The starting design is a 69-residue minibinder of three helices, set against a C-type lysozyme inhibitor domain-containing protein from Synechococcales.

Target sequence: MGSSLWRPVLGLLLLQNAVLAVEGEPNPVQPRTMQCRFEGGTWRSSRVADYGSAIELEHPDGSTMTYHFAVDTAPPLGGEAVDNQGSRWLIAKQPAPYQLSFRMASSGRTIDCRS

Starting binder sequence: MMNRYEVQAEFFKQLLEVAKERGVKEKDIKYFYFTRRRVRKKYLGAALKGRDIREVVKELVEEYKRSQQ

Computed backbone of the complex, before any changes:
Amino acid sequence: MGSSLWRPVLGLLLLQNAVLAVEGEPNPVQPRTMQCRFEGGTWRSSRVADYGSAIELEHPDGSTMTYHFAVDTAPPLGGEAVDNQGSRWLIAKQPAPYQLSFRMASSGRTIDCRS
Amino acid sequence: MMNRYEVQAEFFKQLLEVAKERGVKEKDIKYFYFTRRRVRKKYLGAALKGRDIREVVKELVEEYKRSQQ
């Protein structure tokens, strides 16, 4: 007694290639305007872009400075950073409300930013 | 010898210079570089281990250009 009722159901799922693990699309950076105070001066509007691994900040002269955190980090509360001229900073991020505090290691110069 | 902070600053300076030389917008190379930890570990990491900065920066920019195809 042979059973010939075996009919393989060919469910053809054409996954021709495993999807490569693509480095994920990062969330769009949304620059924001904050109120910043440079070295104890008056509060002024400045553009801020927080990439996670770095922060870009518009200075009073219209130039933009970038502060780079350590190569393997995007620290949510901040940490040590270096600016484009090689100066070291300690940066603190406060997430709610979003605020930034910058202190230059060599001079103690400060920058504060609030929403 | 340059410490890691000086290497990081010089690396970024040259990244912007090479991107400009190769017609890559500054905004685009910054976004690519800062939002991708793997890219920073690979290329800045190599520079921190003693590879020639400009050489590795050129490789980074080439990876960016390939990623746009």

The binder's first helix lays Y5, Q8 and F12 across the target's strands around H68 and V82. On the second helix, K30 pairs with target E56, Y31 rests on the loop at P28 and V29, and F34 sits between them and the first helix's site, against target Y51 and A54. The third helix runs along the target loop bearing V71 and D72.

All structures and binding outcomes here are computed, and none has been measured. Each mutant is compared with the template, the best design up to that point.

## K27L

Under K27L, predicted affinity for the target goes down. Binder K27, on the second helix, has no lasting contact with the target, so no lost interaction explains the decline. The leucine mutant cannot be placed reliably, and the starting design remains the template.

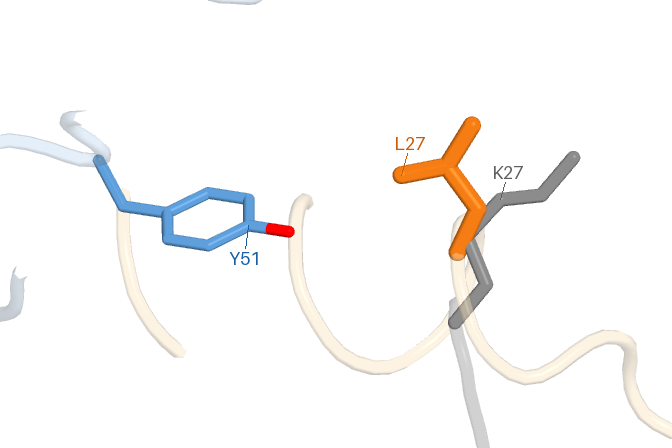
K27L near target Y51, with the old side chain in gray, the new in orange and target residues in blue. Throughout, dashed lines are the polar contacts of just the one model drawn; the text follows the consensus of the predictions, so the two can differ.

## K30R and R38E

K30R with R38E merits a look because it greatly impairs predicted binding. Binder K30 forms a salt bridge with target E56, while R38 makes no regular contact. Arginine keeps the charge at 30 in a bulkier group, and glutamate reverses it at 38. With no dependable pose, their effects cannot be separated.

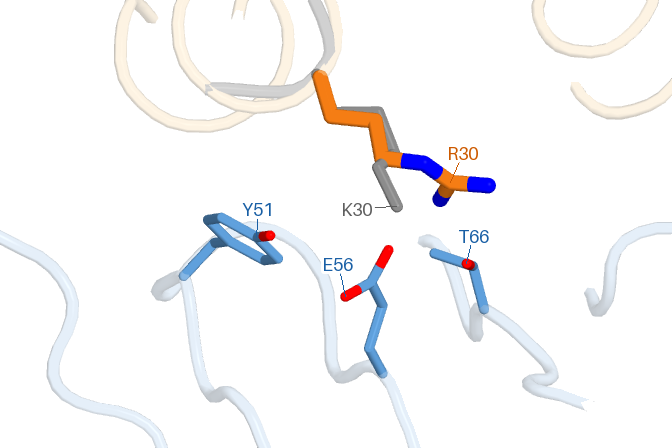
K30R, laid onto the earlier design's pose, with target Y51, E56 and T66.

## R22E

The R22E mutant is predicted to bind about as strongly as the template. Neither side chain at this first-helix position engages the target, which probably explains why a charge reversal is tolerated. It is not kept.

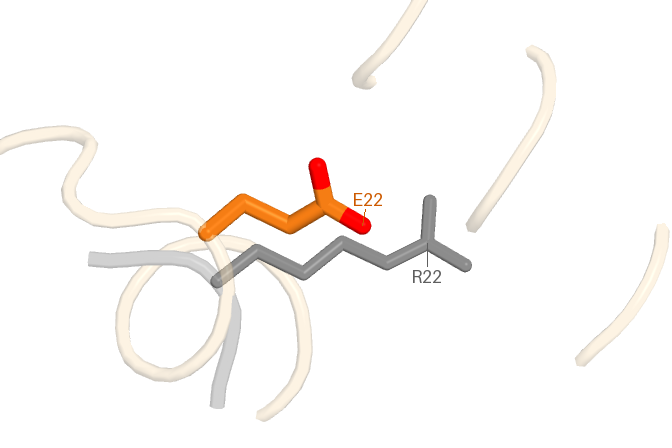
R22E, with no target residue near enough to be drawn.

## Q8F and R37A

In the Q8F and R37A mutant, the modelled interaction is weakened. Binder Q8 lies against target H68 and V82 and hydrogen-bonds to the F69 backbone, while R37 bonds to the D72 backbone. Neither new side chain can make such bonds, a plausible cause, though the mutant's placement is uncertain.

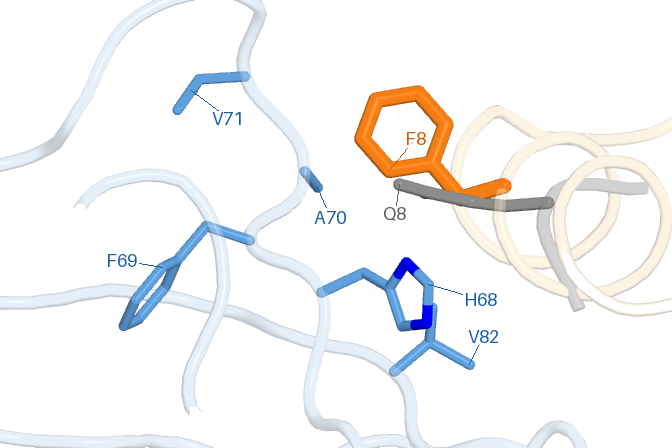
Q8F among target H68, F69, A70, V71 and V82.

## F34Y and R38Y

As for F34Y with R38Y, the binder is expected to bind far worse. Its F34 ring nestles among target Y51, A54, T66 and H68, where an added hydroxyl may lack room or a partner. No reliable pose confirms this, and the change at the non-contacting R38 could also contribute.

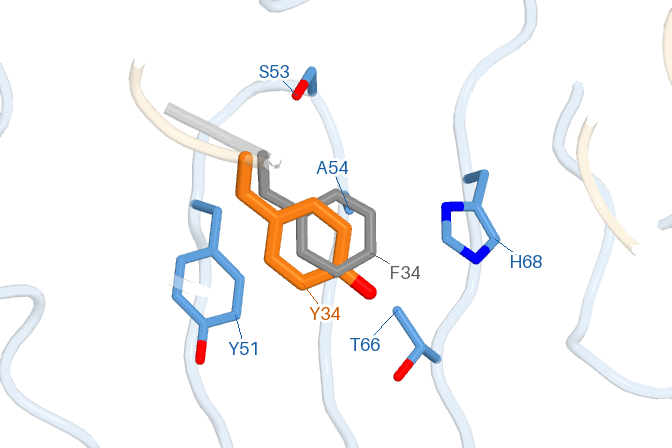
F34Y with target Y51, S53, A54, T66 and H68.

## R4L and R36H

For R4L with R36H, the predicted outlook is strongly negative. Binder R4 only grazes target A70 and E80, and R36, in the loop after the second helix, holds no persistent contact. Both lose a positive charge and the pose becomes uncertain, but such sparse contacts do not explain the loss.

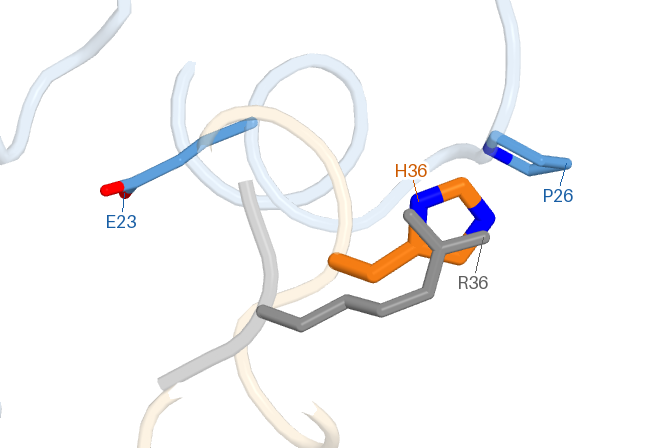
R36H near target E23 and P26.

## Y5Q and K41E

Under Y5Q and K41E, computed affinity falls. Binder Y5 hydrogen-bonds to target E80 and covers V82 and R88, a surface that glutamine would cover less well. K41E puts an acid where lysine touched target D72, inviting repulsion. Either could matter, and the mutant has no trustworthy pose.

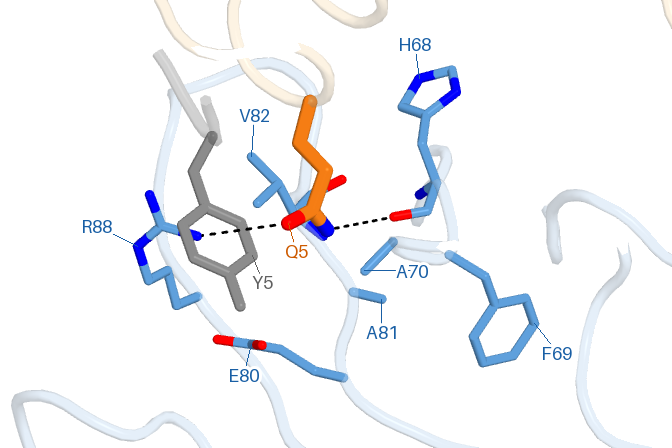
Y5Q with target residues including A70, E80, V82 and R88.

## K30T and R36H

The pairing of K30T and R36H is notable for sharply impairing predicted binding. Threonine is short and uncharged, so it cannot reproduce the salt bridge from binder K30 to target E56. That is a reasonable suspect, although R36H is also present and the complex is not reliably modelled.

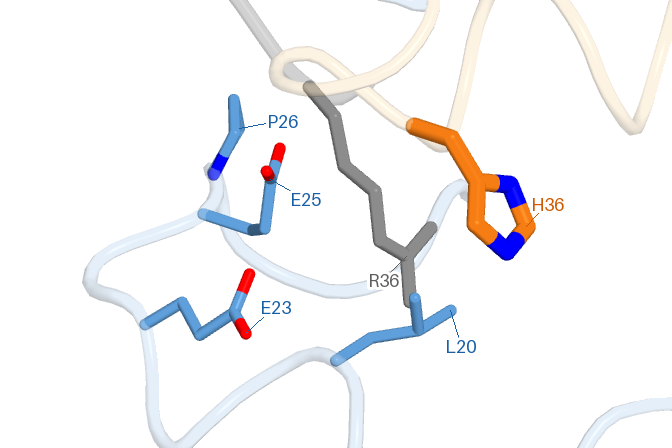
R36H near target L20, E23, E25 and P26.

## R36H

Assessed alone, R36H is predicted to bind about as strongly as the template, and it is set aside. The histidine merely brushes target E23 and G24. Its neutrality suggests that the earlier losses come from R4L and K30T, or from their combination with it.

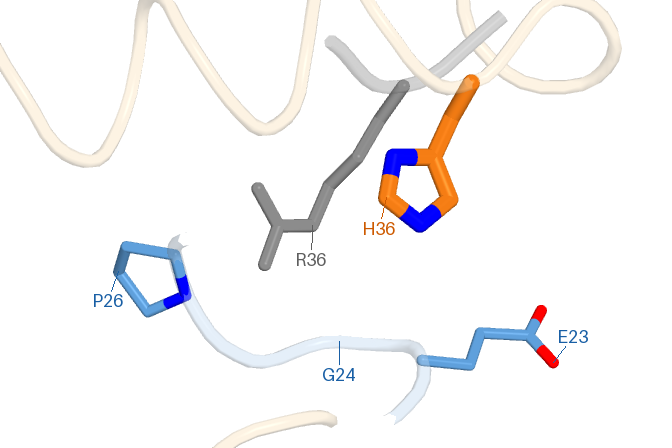
R36H beside target E23, G24 and P26.

## F12L and F34I

In the F12L and F34I mutant, the computed interaction is much weakened. Binder F12 leans on target H68 and N84, and F34 also touches H68, so both rings flanking that histidine disappear together. Isoleucine's branching near the backbone may also suit the helix poorly. Without a credible pose, neither cause is established.

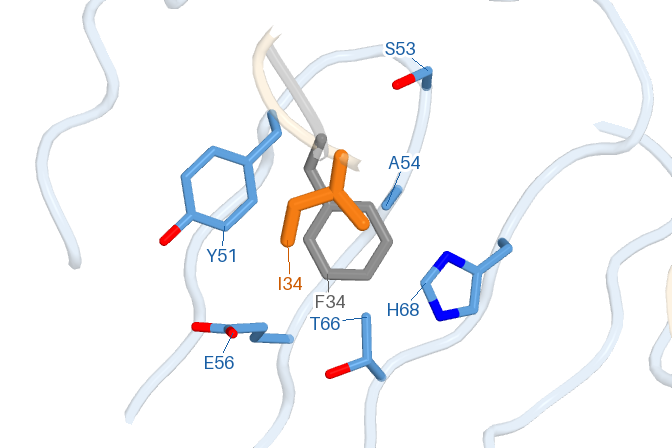
F34I with target Y51, S53, A54, E56, T66 and H68.

## F34L

As for F34L, the binder ends up with far better predicted binding. Leucine keeps the contacts with target Y51 and A54 and the backbone hydrogen bond to S53, but gives up T66 and H68. Binder R37 also loses its bond to the D72 backbone. The contacts alone do not explain the gain, though a smaller, helix-friendly side chain may seat more easily here. This mutant becomes the template.

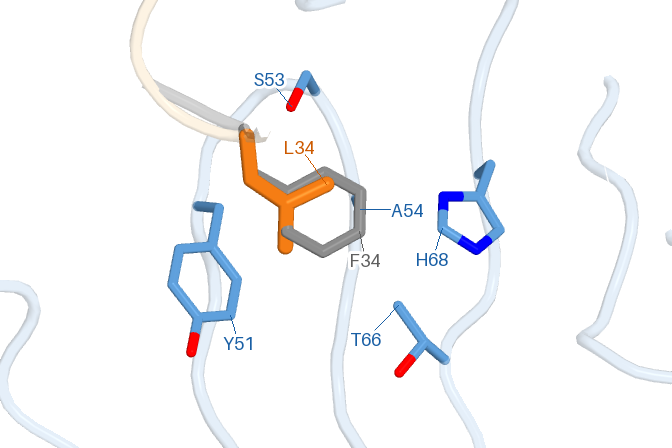
F34L with target Y51, S53, A54, T66 and H68.

## Q8R and K27L

The computed outlook for Q8R with K27L is strongly negative. Arginine lengthens the binder side chain that meets target H68, F69 and V82, but no dependable pose shows where it goes. K27L was unfavorable by itself on the starting design and may be so again.

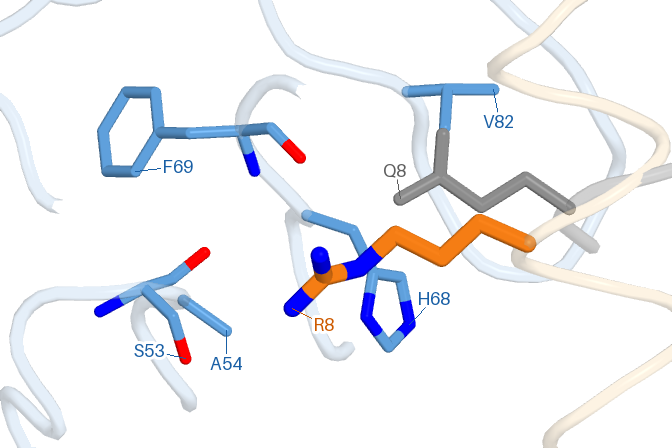
Q8R, laid onto the earlier design's pose, with target S53, A54, H68, F69 and V82.

## Y5V and K27L

Under Y5V and K27L, predicted affinity drops steeply. Binder V5 still touches target V82 but loses tyrosine's bond to E80 and its contact with R88, while L27 reaches P28. Binder R40 gains a bond to the D72 backbone, but Q8 loses its bond to F69, and R36 and L44 leave P26 and V71. The missing tyrosine plausibly matters, though it is not tested alone.

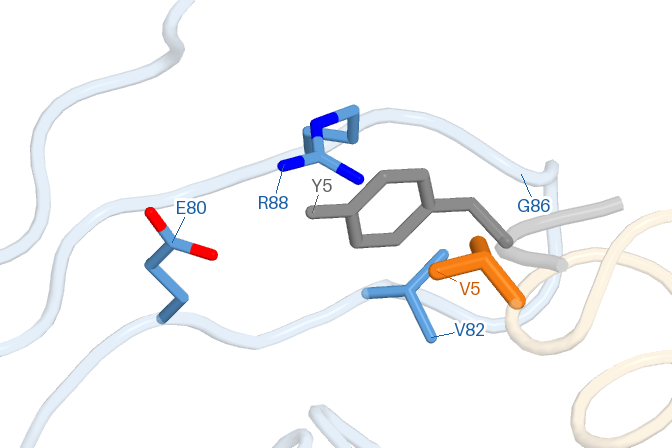
Y5V with target E80, V82, G86 and R88.

## K30R

K30R deserves attention because it severely impairs modelled binding. The salt bridge to target E56 survives, and binder Y5 and L34 pick up A81 and T66. However, Q8 slips off target H68 and V82, and Y31 off V29. The larger charged group seems to shift the binder, so charge alone is apparently insufficient here.

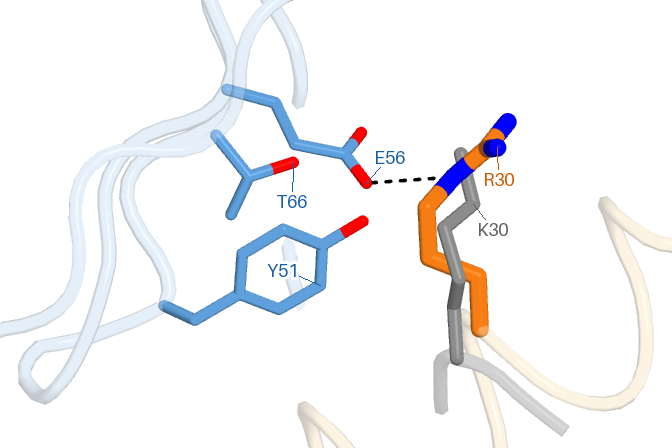
K30R with target Y51, E56 and T66.

## Q8R

Taken alone, Q8R is expected to bind about as strongly as the template. Arginine retains glutamine's contacts and adds a salt bridge to target D72, as does binder R40, while L44 loses V71. These changes may offset one another, and the template stands. The result points to K27L, alone or in combination, as the earlier pair's liability.

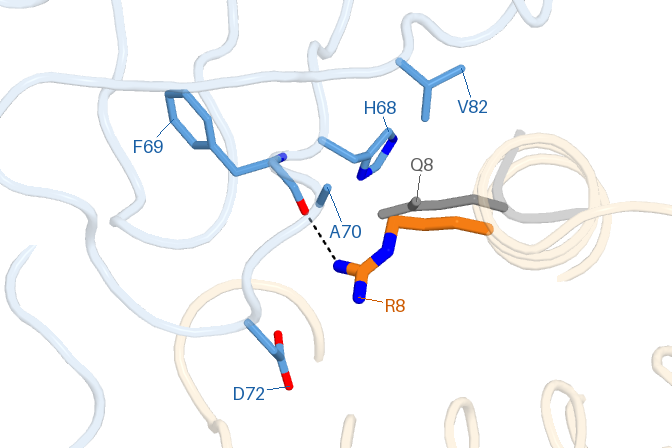
Q8R with target H68, F69, A70, D72 and V82.

## L34D and L44A

In the L34D and L44A mutant, the predicted interaction is greatly weakened. Aspartate brings a charge to the nonpolar contact with target Y51 and A54, where shedding water would be costly. Alanine shortens the third-helix side chain that meets target V71. Both could hurt, and no reliable pose emerges.

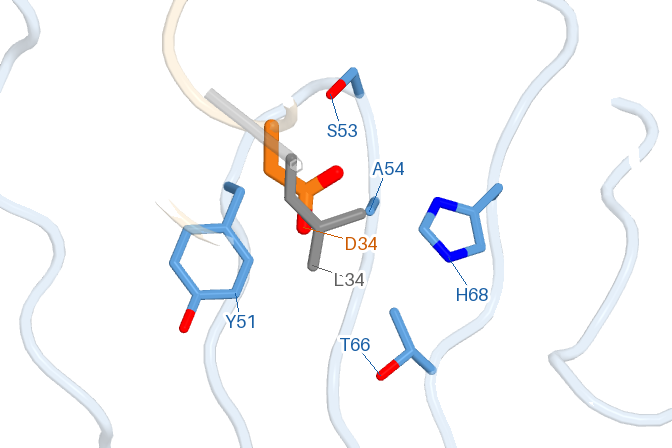
L34D with target Y51, S53, A54, T66 and H68.

## Q8R and K41V

As for Q8R with K41V, the binder is computed to bind better, and both substitutions enter the template. Binder R8 again bridges to target D72 and now also touches A70 and bonds to its backbone. V41 rests against D72, where lysine only skimmed V71. Binder R40 gains a bond to the D72 backbone, while L44 leaves V71. Since Q8R alone is neutral, K41V appears to tip the balance, perhaps by easing the crowding of positive charges beside R8.

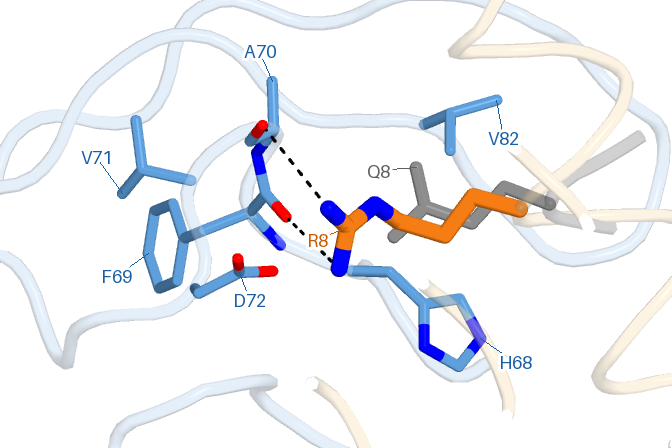
Q8R with target H68, F69, A70, V71, D72 and V82.

## K27L and Y31G

For K27L with Y31G, the predicted outlook is negative. Binder Y31 covers target P28 and V29 and hydrogen-bonds to the N27 backbone. Glycine surrenders all of this and, like L27, only grazes target Y51. A new salt bridge from binder R36 to target E25 evidently does not compensate. K27L again clouds the attribution.

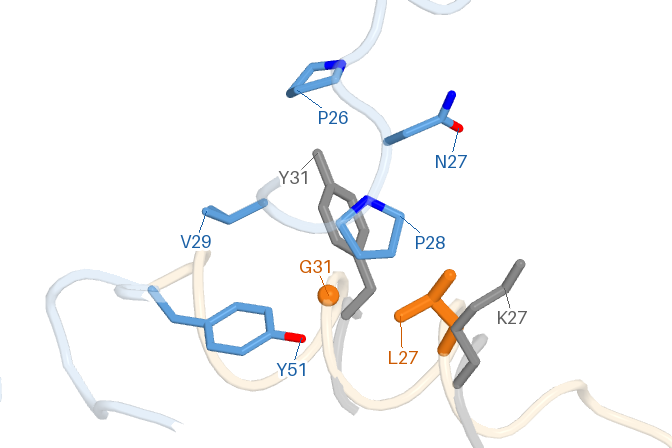
Y31G and K27L with target P26, N27, P28, V29 and Y51.

## A9S and T35M

Under A9S and T35M, predicted affinity goes up. Both old side chains lie at the edge of contact. The hydroxyl added at binder position 9 allows hydrogen bonds to the backbone of target D83, N84 and G86, while the longer M35 settles against target P26, V29 and Y51. Each looks useful, but neither is tested alone. Both are kept.

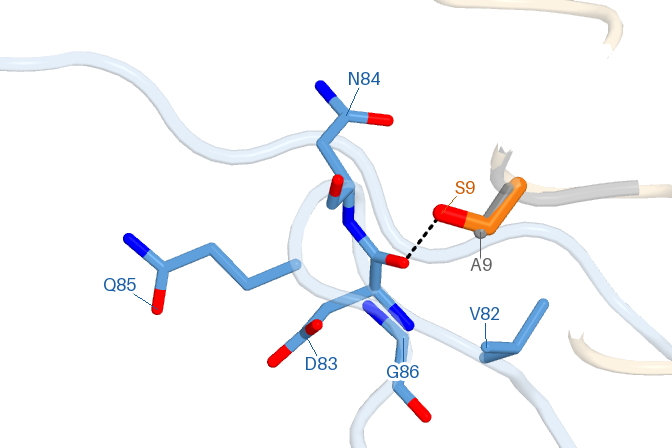
A9S with target V82, D83, N84, Q85 and G86.

## What the predictions favor

The best design carries Q8R, A9S, F34L, T35M and K41V. It has a confidently modelled interface and is predicted to bind far better than the start.

Final binder sequence: MMNRYEVRSEFFKQLLEVAKERGVKEKDIKYFYLMRRRVRVKYLGAALKGRDIREVVKELVEEYKRSQQ

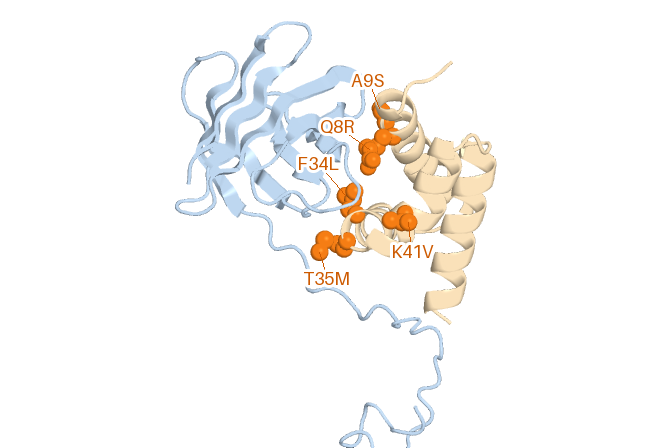
The final complex, with the target in pale blue, the binder in pale orange and the side chains that differ from the start as orange spheres.

On the binder's first helix, the predictions favor aromatic cover combined with hydrogen bonding. Y5 spans target E80, V82 and R88, and F12 covers H68 and N84. Between them, R8 reaches the F69 and A70 backbone and the D72 carboxylate, while a small polar S9 meets the backbone around N84.

On the second helix, they favor leucine at 34 against target Y51 and A54, the clearest single gain. Tyrosine at 31 and methionine at 35 cover the target's P26 to V29 loop, and lysine at 30 pairs with E56. On the third helix, R37, R40 and a compact V41 gather around target D72.

The predictions argue against leucine at binder position 27 and against arginine at 30, even though it keeps the salt bridge. From paired substitutions, they more tentatively discourage shrinking Y5 or Y31, removing the charge at 4 or 30, and placing tyrosine, isoleucine or aspartate at 34. Added contacts are no guarantee here: fit appears to matter more than how much of the target a side chain touches.